# Tuning a minibinder against a GIY-YIG domain

The surface this binder covers has two parts: an exposed β-strand edge and, beside it, a helical face where aromatic side chains sit among charged ones. It belongs to a GIY-YIG domain-containing protein from candidate division TM6 bacterium GW2011_GWE2_41_16.

Target sequence: MFYVYVLKSLSFPDQIYVGFTNDVEQRFAAHNAGNSPHTKKYRPWTLEFYACFRNEKSAFEFEKYLKSCSGRAFMIKRLL

Starting 80-residue minibinder: MVTFTARRGPGGVELDASEPLSDPELARRIRAVLRELFSEDLGGVDEQRFRRAGERPEETFLEALEGIRDFLRELRRRNQ

Folding the sequences together gives this model.
């Protein structure tokens, strides 16, 4: 189970977080519980998108893409 | 706000939407892209979820799906 997901801050709408996990529901709940120093400042988060890939390489490449400059533009235009 | 969840099921791709799809042409196109995304030819997406706000949730959902399909097609091309 290879999830790539995108969170958007409710209070700070310009704050977007891209992550990779084996369990998206657990990880999303952990972000909103304040268990991640990188994301706790901008709580609460909404889960805007996820995709579960069968292939770890495809998930890794998609996460890498979303974190690039061109992937950020794609994410803002198409996923958010 | 409409939430679209797609997953692999026994009869093919199952799409669950929090509001009924109202445009038959967009619905047909959405299901066609989902079949492609969930096919083994593109590395097999097993599940996706999107939140779509705004005036045209079906159209923006289709655009997001097409973007992910285009990404996966390019990834496959580079790996051949």
């Amino acid at each position: 189970m290879f999830y790539v997901y995108v969170l958007k801050s409710l209070s700070f709408p310009d704050q977007i977080y891209v992550g990779f996990t084996n369990d998206v529901e657990q990880r999303f709940a952990a972000h909103n519980a304040g268990n991640s120093p990188h994301t706790k400042k901008y709580r609460p988060w909404t889960l805007e998108f996820y995709a579960c890939f069968r292939n770890e390489k495809s998930a890794f490449e998609f996460e890498k893409y979303l974190k690039s400059c061109s992937g950020r533009a794609f994410m803002i235009k198409r996923l958010l | 706000m409409v939430t679209f969840t797609a997953r692999r099921g026994p009869g093919g791709v199952e799409l669950d939407a929090s509001e009924p799809l109202s445009d038959p042409e967009l619905a047909r196109r959405i299901r066609a892209v989902l079949r492609e995304l969930f096919s083994e030819d593109l590395g097999g997406v097993d599940e996706q979820r999107f939140r779509r706000a705004g005036e045209r949730p079906e159209e923006t959902f289709l655009e997001a799906l097409e973007g992910i399909r285009d990404f996966l097609r390019e990834l496959r091309r580079r790996n051949q």

The binder's third strand pairs with the target's edge from Glu48 to Cys52, while its second helix lies across target Phe49, Phe53, Phe62 and Tyr65. Each candidate makes one change to the parent sequence, meaning the best design so far. All structures and outcomes here come from computation, not experiment.

1. Gly67→Ala is predicted to reduce affinity for the target. The added methyl group on the second helix rests against target Phe74, which glycine only grazes. However, binder Ile68 leaves target Phe62, and binder Asn79 loses its hydrogen bond to target Lys57. Even a little bulk here may shift the helix.

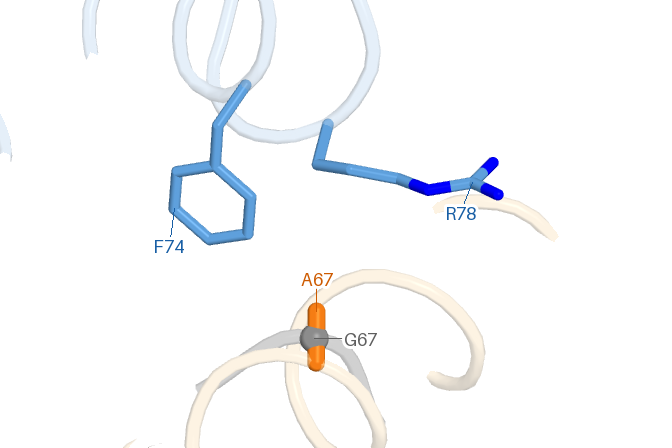
Gly67→Ala near target Phe74 and Arg78, with the old residue in gray, the new one in orange and target residues in blue. These views use one predicted model apiece and draw its polar contacts as dashes; the description keeps to bonds found in a majority of the models.

2. By the model's reckoning, the Asp46→Gln candidate binds as well as the parent sequence. This third-strand position gives up a salt bridge to target Arg54 but still lies against it, keeps its backbone bond to target Cys52 and reaches target Met1. The charge seems dispensable, but the parent stands, as it does after any tie.

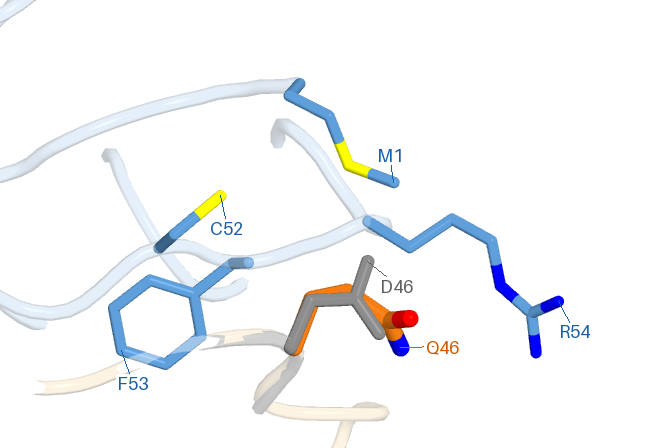
Asp46→Gln with target Met1, Cys52, Phe53 and Arg54.

3. The Arg49→Tyr candidate is expected to gain affinity. Arginine on the third strand forms a salt bridge with target Glu25 and leans on Tyr50. Tyrosine forfeits the bridge, keeps the backbone pairing and spreads across target Leu47, Phe49 and Tyr50. A broad ring probably suits this largely nonpolar patch better than a flexible, charged chain. The change joins the parent sequence.

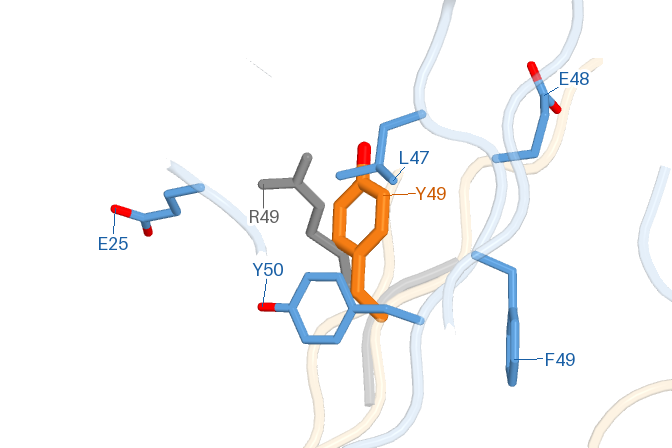
Arg49→Tyr with target Glu25 and Leu47 through Tyr50.

4. Applied to the new parent, Met1→Ser is binding-neutral in the model. Neither residue makes lasting contact with the target from the binder's N-terminus, so there is presumably little to gain or lose.

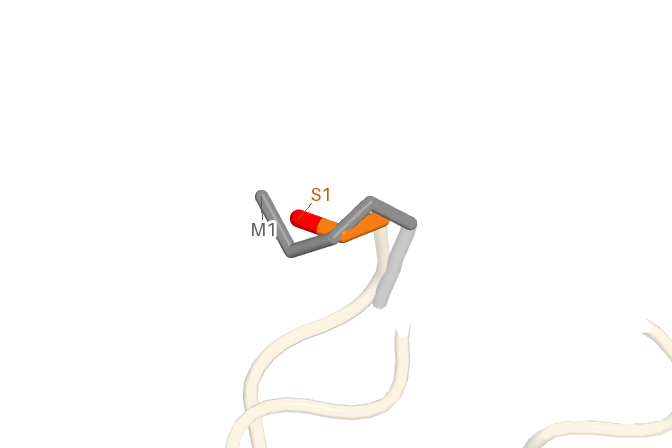
Met1→Ser on the binder, with no target residue near enough to show.

5. Once Val45→Met is introduced, predicted binding is neither tighter nor weaker. Valine, in the loop before the third strand, sits against target Phe53, and methionine extends to Ala51 as well. Binder Gln48 meanwhile loses touch with that same alanine, so the longer side chain may simply redistribute the packing.

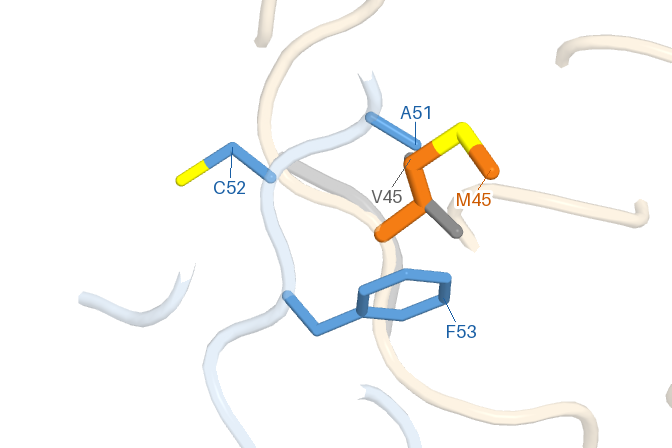
Val45→Met with target Ala51, Cys52 and Phe53.

6. With Gly44→Gln in place, the binder appears to match the parent's computed affinity. This loop position keeps its backbone hydrogen bond to target Arg54, and the new side chain bonds to target Asn55. Such a bond may do little more than replace one with water.

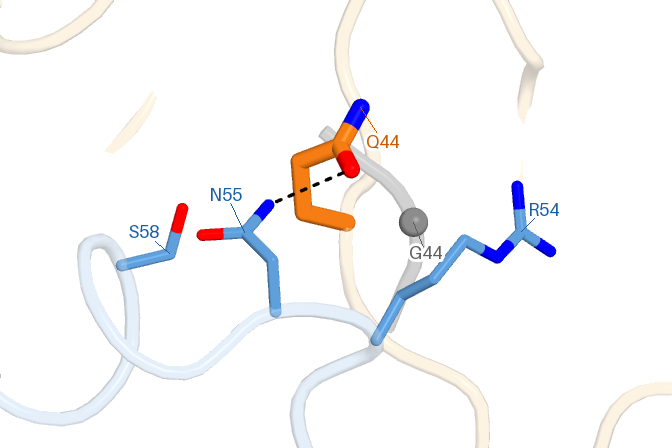
Gly44→Gln with target Arg54, Asn55 and Ser58.

7. Arg8→Pro is modelled as an affinity-reducing change. This first-strand arginine sits close to target Arg54, an apparently awkward meeting of positive charges, whereas proline has no stable target contact. Proline lacks a backbone NH and may disturb the strand, or the arginine itself may contribute something useful.

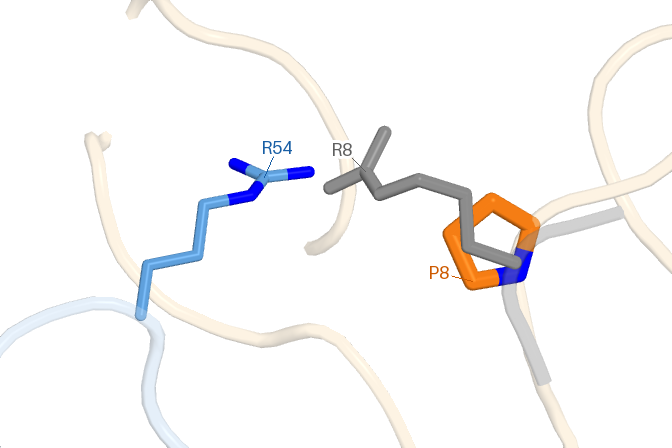
Arg8→Pro near target Arg54.

8. The model rates the Ile68→Thr candidate a far weaker binder than the parent. Isoleucine reaches from the second helix to target Phe49 and Phe74, while threonine only brushes Phe49 and Phe62. Contacts along the binder's third strand also rearrange. A smaller, polar side chain probably leaves this aromatic cluster poorly filled.

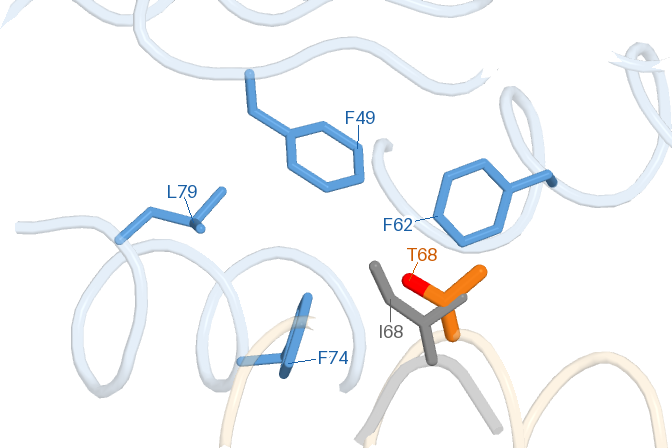
Ile68→Thr with target Phe49, Phe62, Phe74 and Leu79.

9. The Arg52→Glu candidate is predicted to lose affinity. From the third strand, arginine hydrogen-bonds to the backbone of target Arg78 and Leu79 and lies against the leucine. Glutamate holds none of these contacts, likely because it cannot donate hydrogen bonds to backbone carbonyls. The salt bridge between binder Glu40 and target Arg54 also disappears.

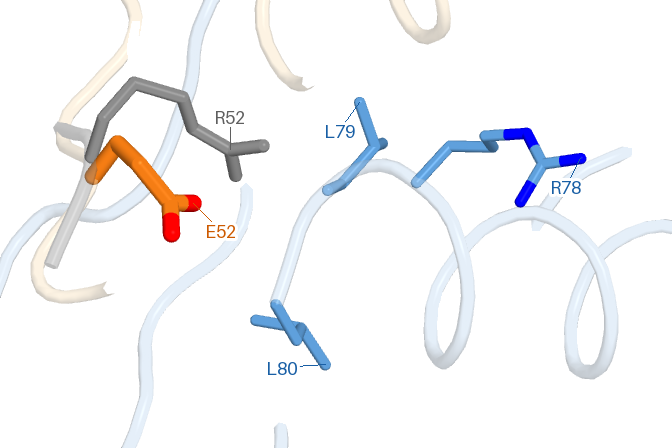
Arg52→Glu with target Arg78, Leu79 and Leu80.

10. Applied to the parent sequence, Arg8→Phe disfavors binding in the model. The like-charge encounter with target Arg54 goes and the backbone of binder Phe38 gains a bond to that residue, but the new ring finds no lasting partner on the target. Phenylalanine suits strands, so proline's backbone cannot account for both losses here. Arginine seems useful for a reason the contacts do not reveal.

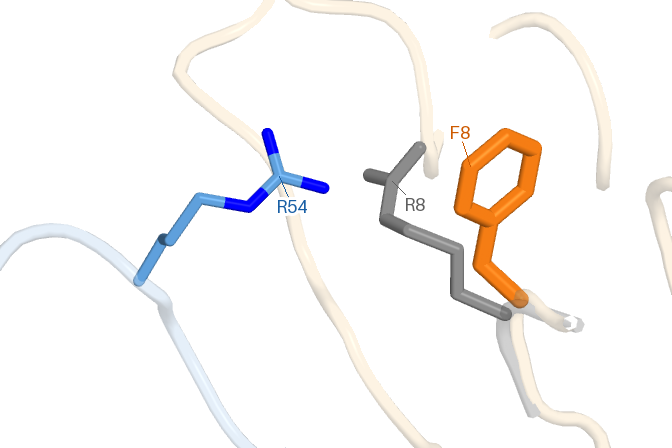
Arg8→Phe near target Arg54.

11. Once Arg51→Gln is introduced, predicted binding weakens. Both residues pair through the backbone with target Glu48 and rest against it, but glutamine offers a neutral hydrogen bond where arginine makes a salt bridge. With no other contact shifting, the positive charge is probably what counts at this third-strand position.

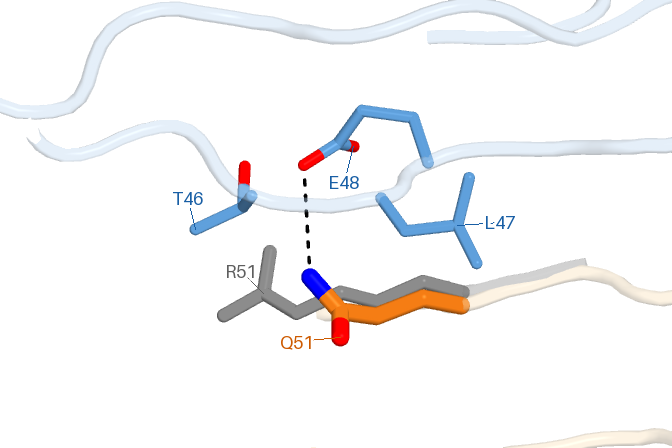
Arg51→Gln with target Thr46, Leu47 and Glu48.

12. With Leu75→Arg in place, the binder is expected to underperform the parent. Leucine on the second helix touches target Ser58 and Glu61. Arginine keeps both contacts, adding a hydrogen bond to the serine and a salt bridge to the glutamate, so contacts alone do not explain the loss. Stripping water from the charge may cost more than the new bonds repay.

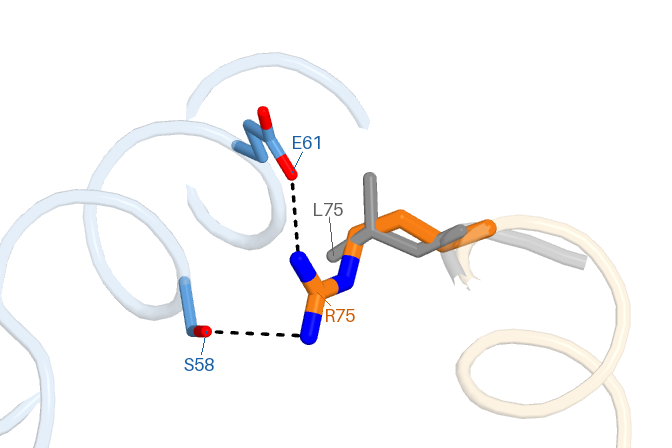
Leu75→Arg with target Ser58 and Glu61.

13. Ala64→Glu sharply reduces computed affinity. This second-helix alanine only skims target Phe74, Arg78 and Leu79. Glutamate presses against the latter two and bonds to the Leu79 backbone, while binder Glu63 loses a backbone hydrogen bond to target Arg78. The likely trouble is a larger, charged group in a tight, partly nonpolar space.

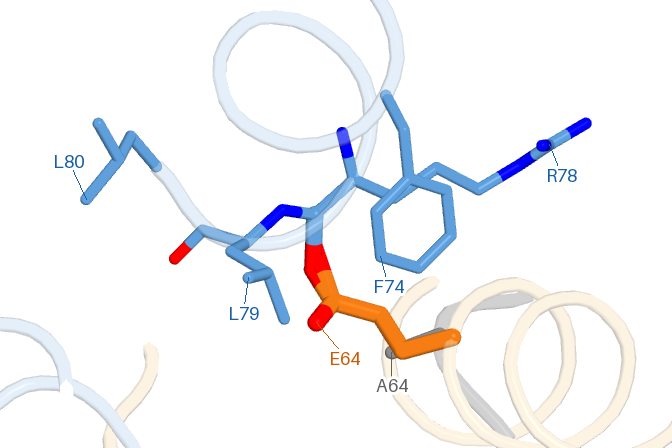
Ala64→Glu with target Phe74, Arg78, Leu79 and Leu80.

14. By the model's reckoning, the Gln48→Ile candidate is a stronger binder than the parent. Both side chains cover target Ala51, but isoleucine is nonpolar and β-branched, which may suit that methyl group and steady the third strand. Binder Asp46 gains packing against target Met1 and Cys52, binder Arg52 moves its hydrogen bonding to the backbone of target Leu80, and binder Phe50 leaves target Phe49. The change is carried forward alongside Tyr49.

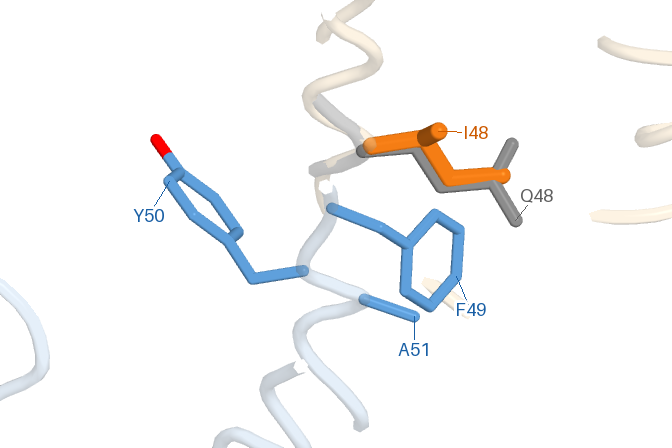
Gln48→Ile with target Phe49, Tyr50 and Ala51.

15. The Glu63→Gln candidate is expected to keep the affinity of the updated parent. Either side chain on the second helix lies against target Arg78, and glutamine adds a hydrogen bond to it. A negative charge seems unnecessary here, despite the arginine opposite.

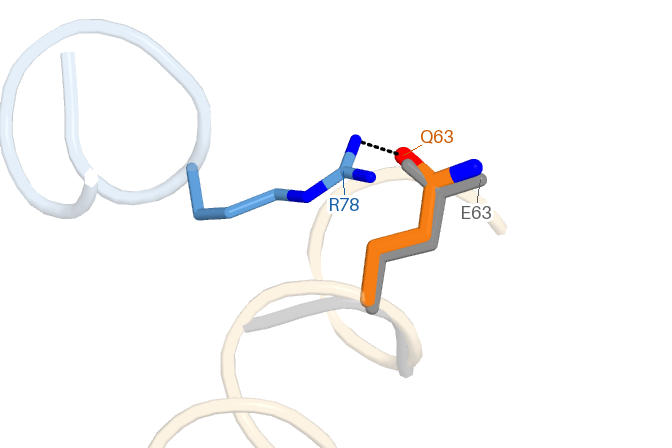
Glu63→Gln beside target Arg78.

16. Applied to the parent, Ser39→Arg is predicted to be binding-neutral. Serine in this loop makes only glancing contact with target Arg54, and arginine does no more. The position is probably too peripheral for the added size and charge to matter.

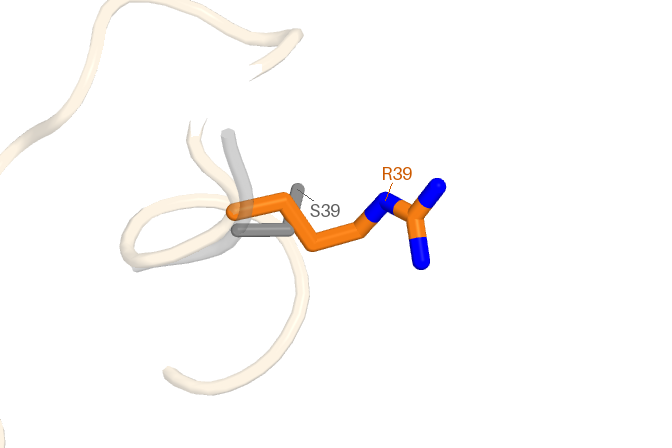
Ser39→Arg, with no target residue close enough to be drawn.

17. Once Gly43→Asp is introduced, the modelled complex is neither tighter nor looser. Both loop residues stay at the fringe of target Asn55 and Ser58. Nearby gains and losses may cancel: binder Val45 picks up target Cys52, for example, while binder Ile48 lets go of target Ala51.

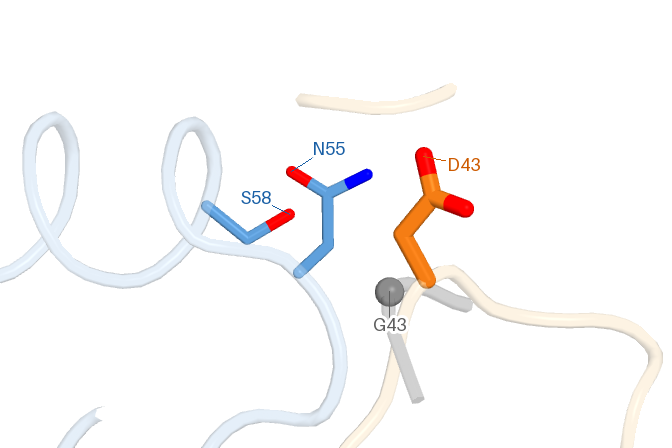
Gly43→Asp near target Asn55 and Ser58.

18. With Glu47→Gln in place, the binder appears to match the parent in predicted affinity. This third-strand residue still rests on and hydrogen-bonds to target Tyr50, and still pairs with the backbone of target Cys52. None of those contacts requires a charge, which may be why the amide serves equally well.

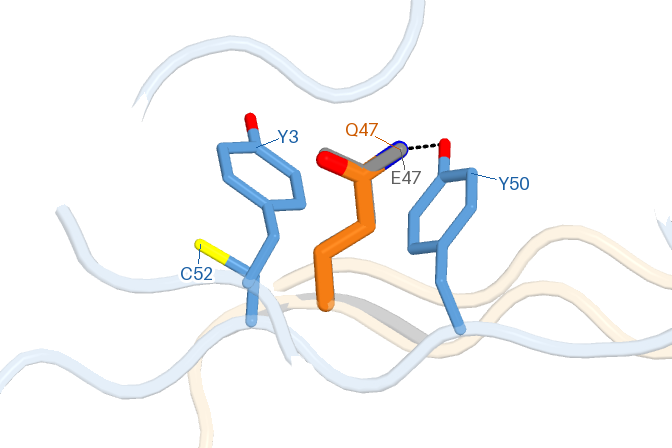
Glu47→Gln with target Tyr3, Tyr50 and Cys52.

The best design overall carries Arg49→Tyr and Gln48→Ile. It is predicted to bind far better than the starting design, and its interface is modelled with confidence.

Final sequence: MVTFTARRGPGGVELDASEPLSDPELARRIRAVLRELFSEDLGGVDEIYFRRAGERPEETFLEALEGIRDFLRELRRRNQ

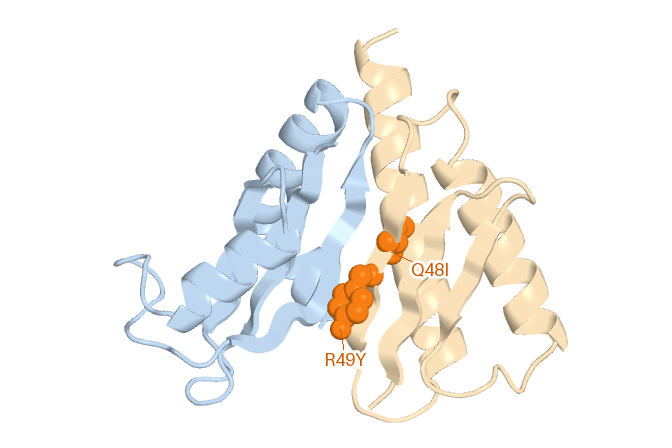
The final complex, with the target in pale blue, the binder in pale orange and the changed side chains, Ile48 and Tyr49, as orange spheres.

Against this target, the predictions favor a binder strand paired with the edge from Glu48 to Cys52. That strand does best with a nonpolar, β-branched residue at position 48 over target Ala51 and an aromatic ring at 49 across target Leu47, Phe49 and Tyr50. Arginine is favored at 51, for target Glu48, and at 52, for the target's C-terminal backbone. The acidic residues at binder positions 46, 47 and 63 can each give way to glutamine, and the loop tolerates the changes tried.

On the binder's second helix, the predictions favor a hydrophobic side chain at 68 among the target's phenylalanines, small residues at 64 and 67, and leucine over arginine at 75. Binder Phe71 and Leu72 also cover target aromatics, though no candidate tests them. The changes to avoid are replacing binder Arg8 merely because it sits near another positive charge, adding polar contacts at the expense of fit and, above all, putting a small polar residue at 68 or a bulky acidic one at 64.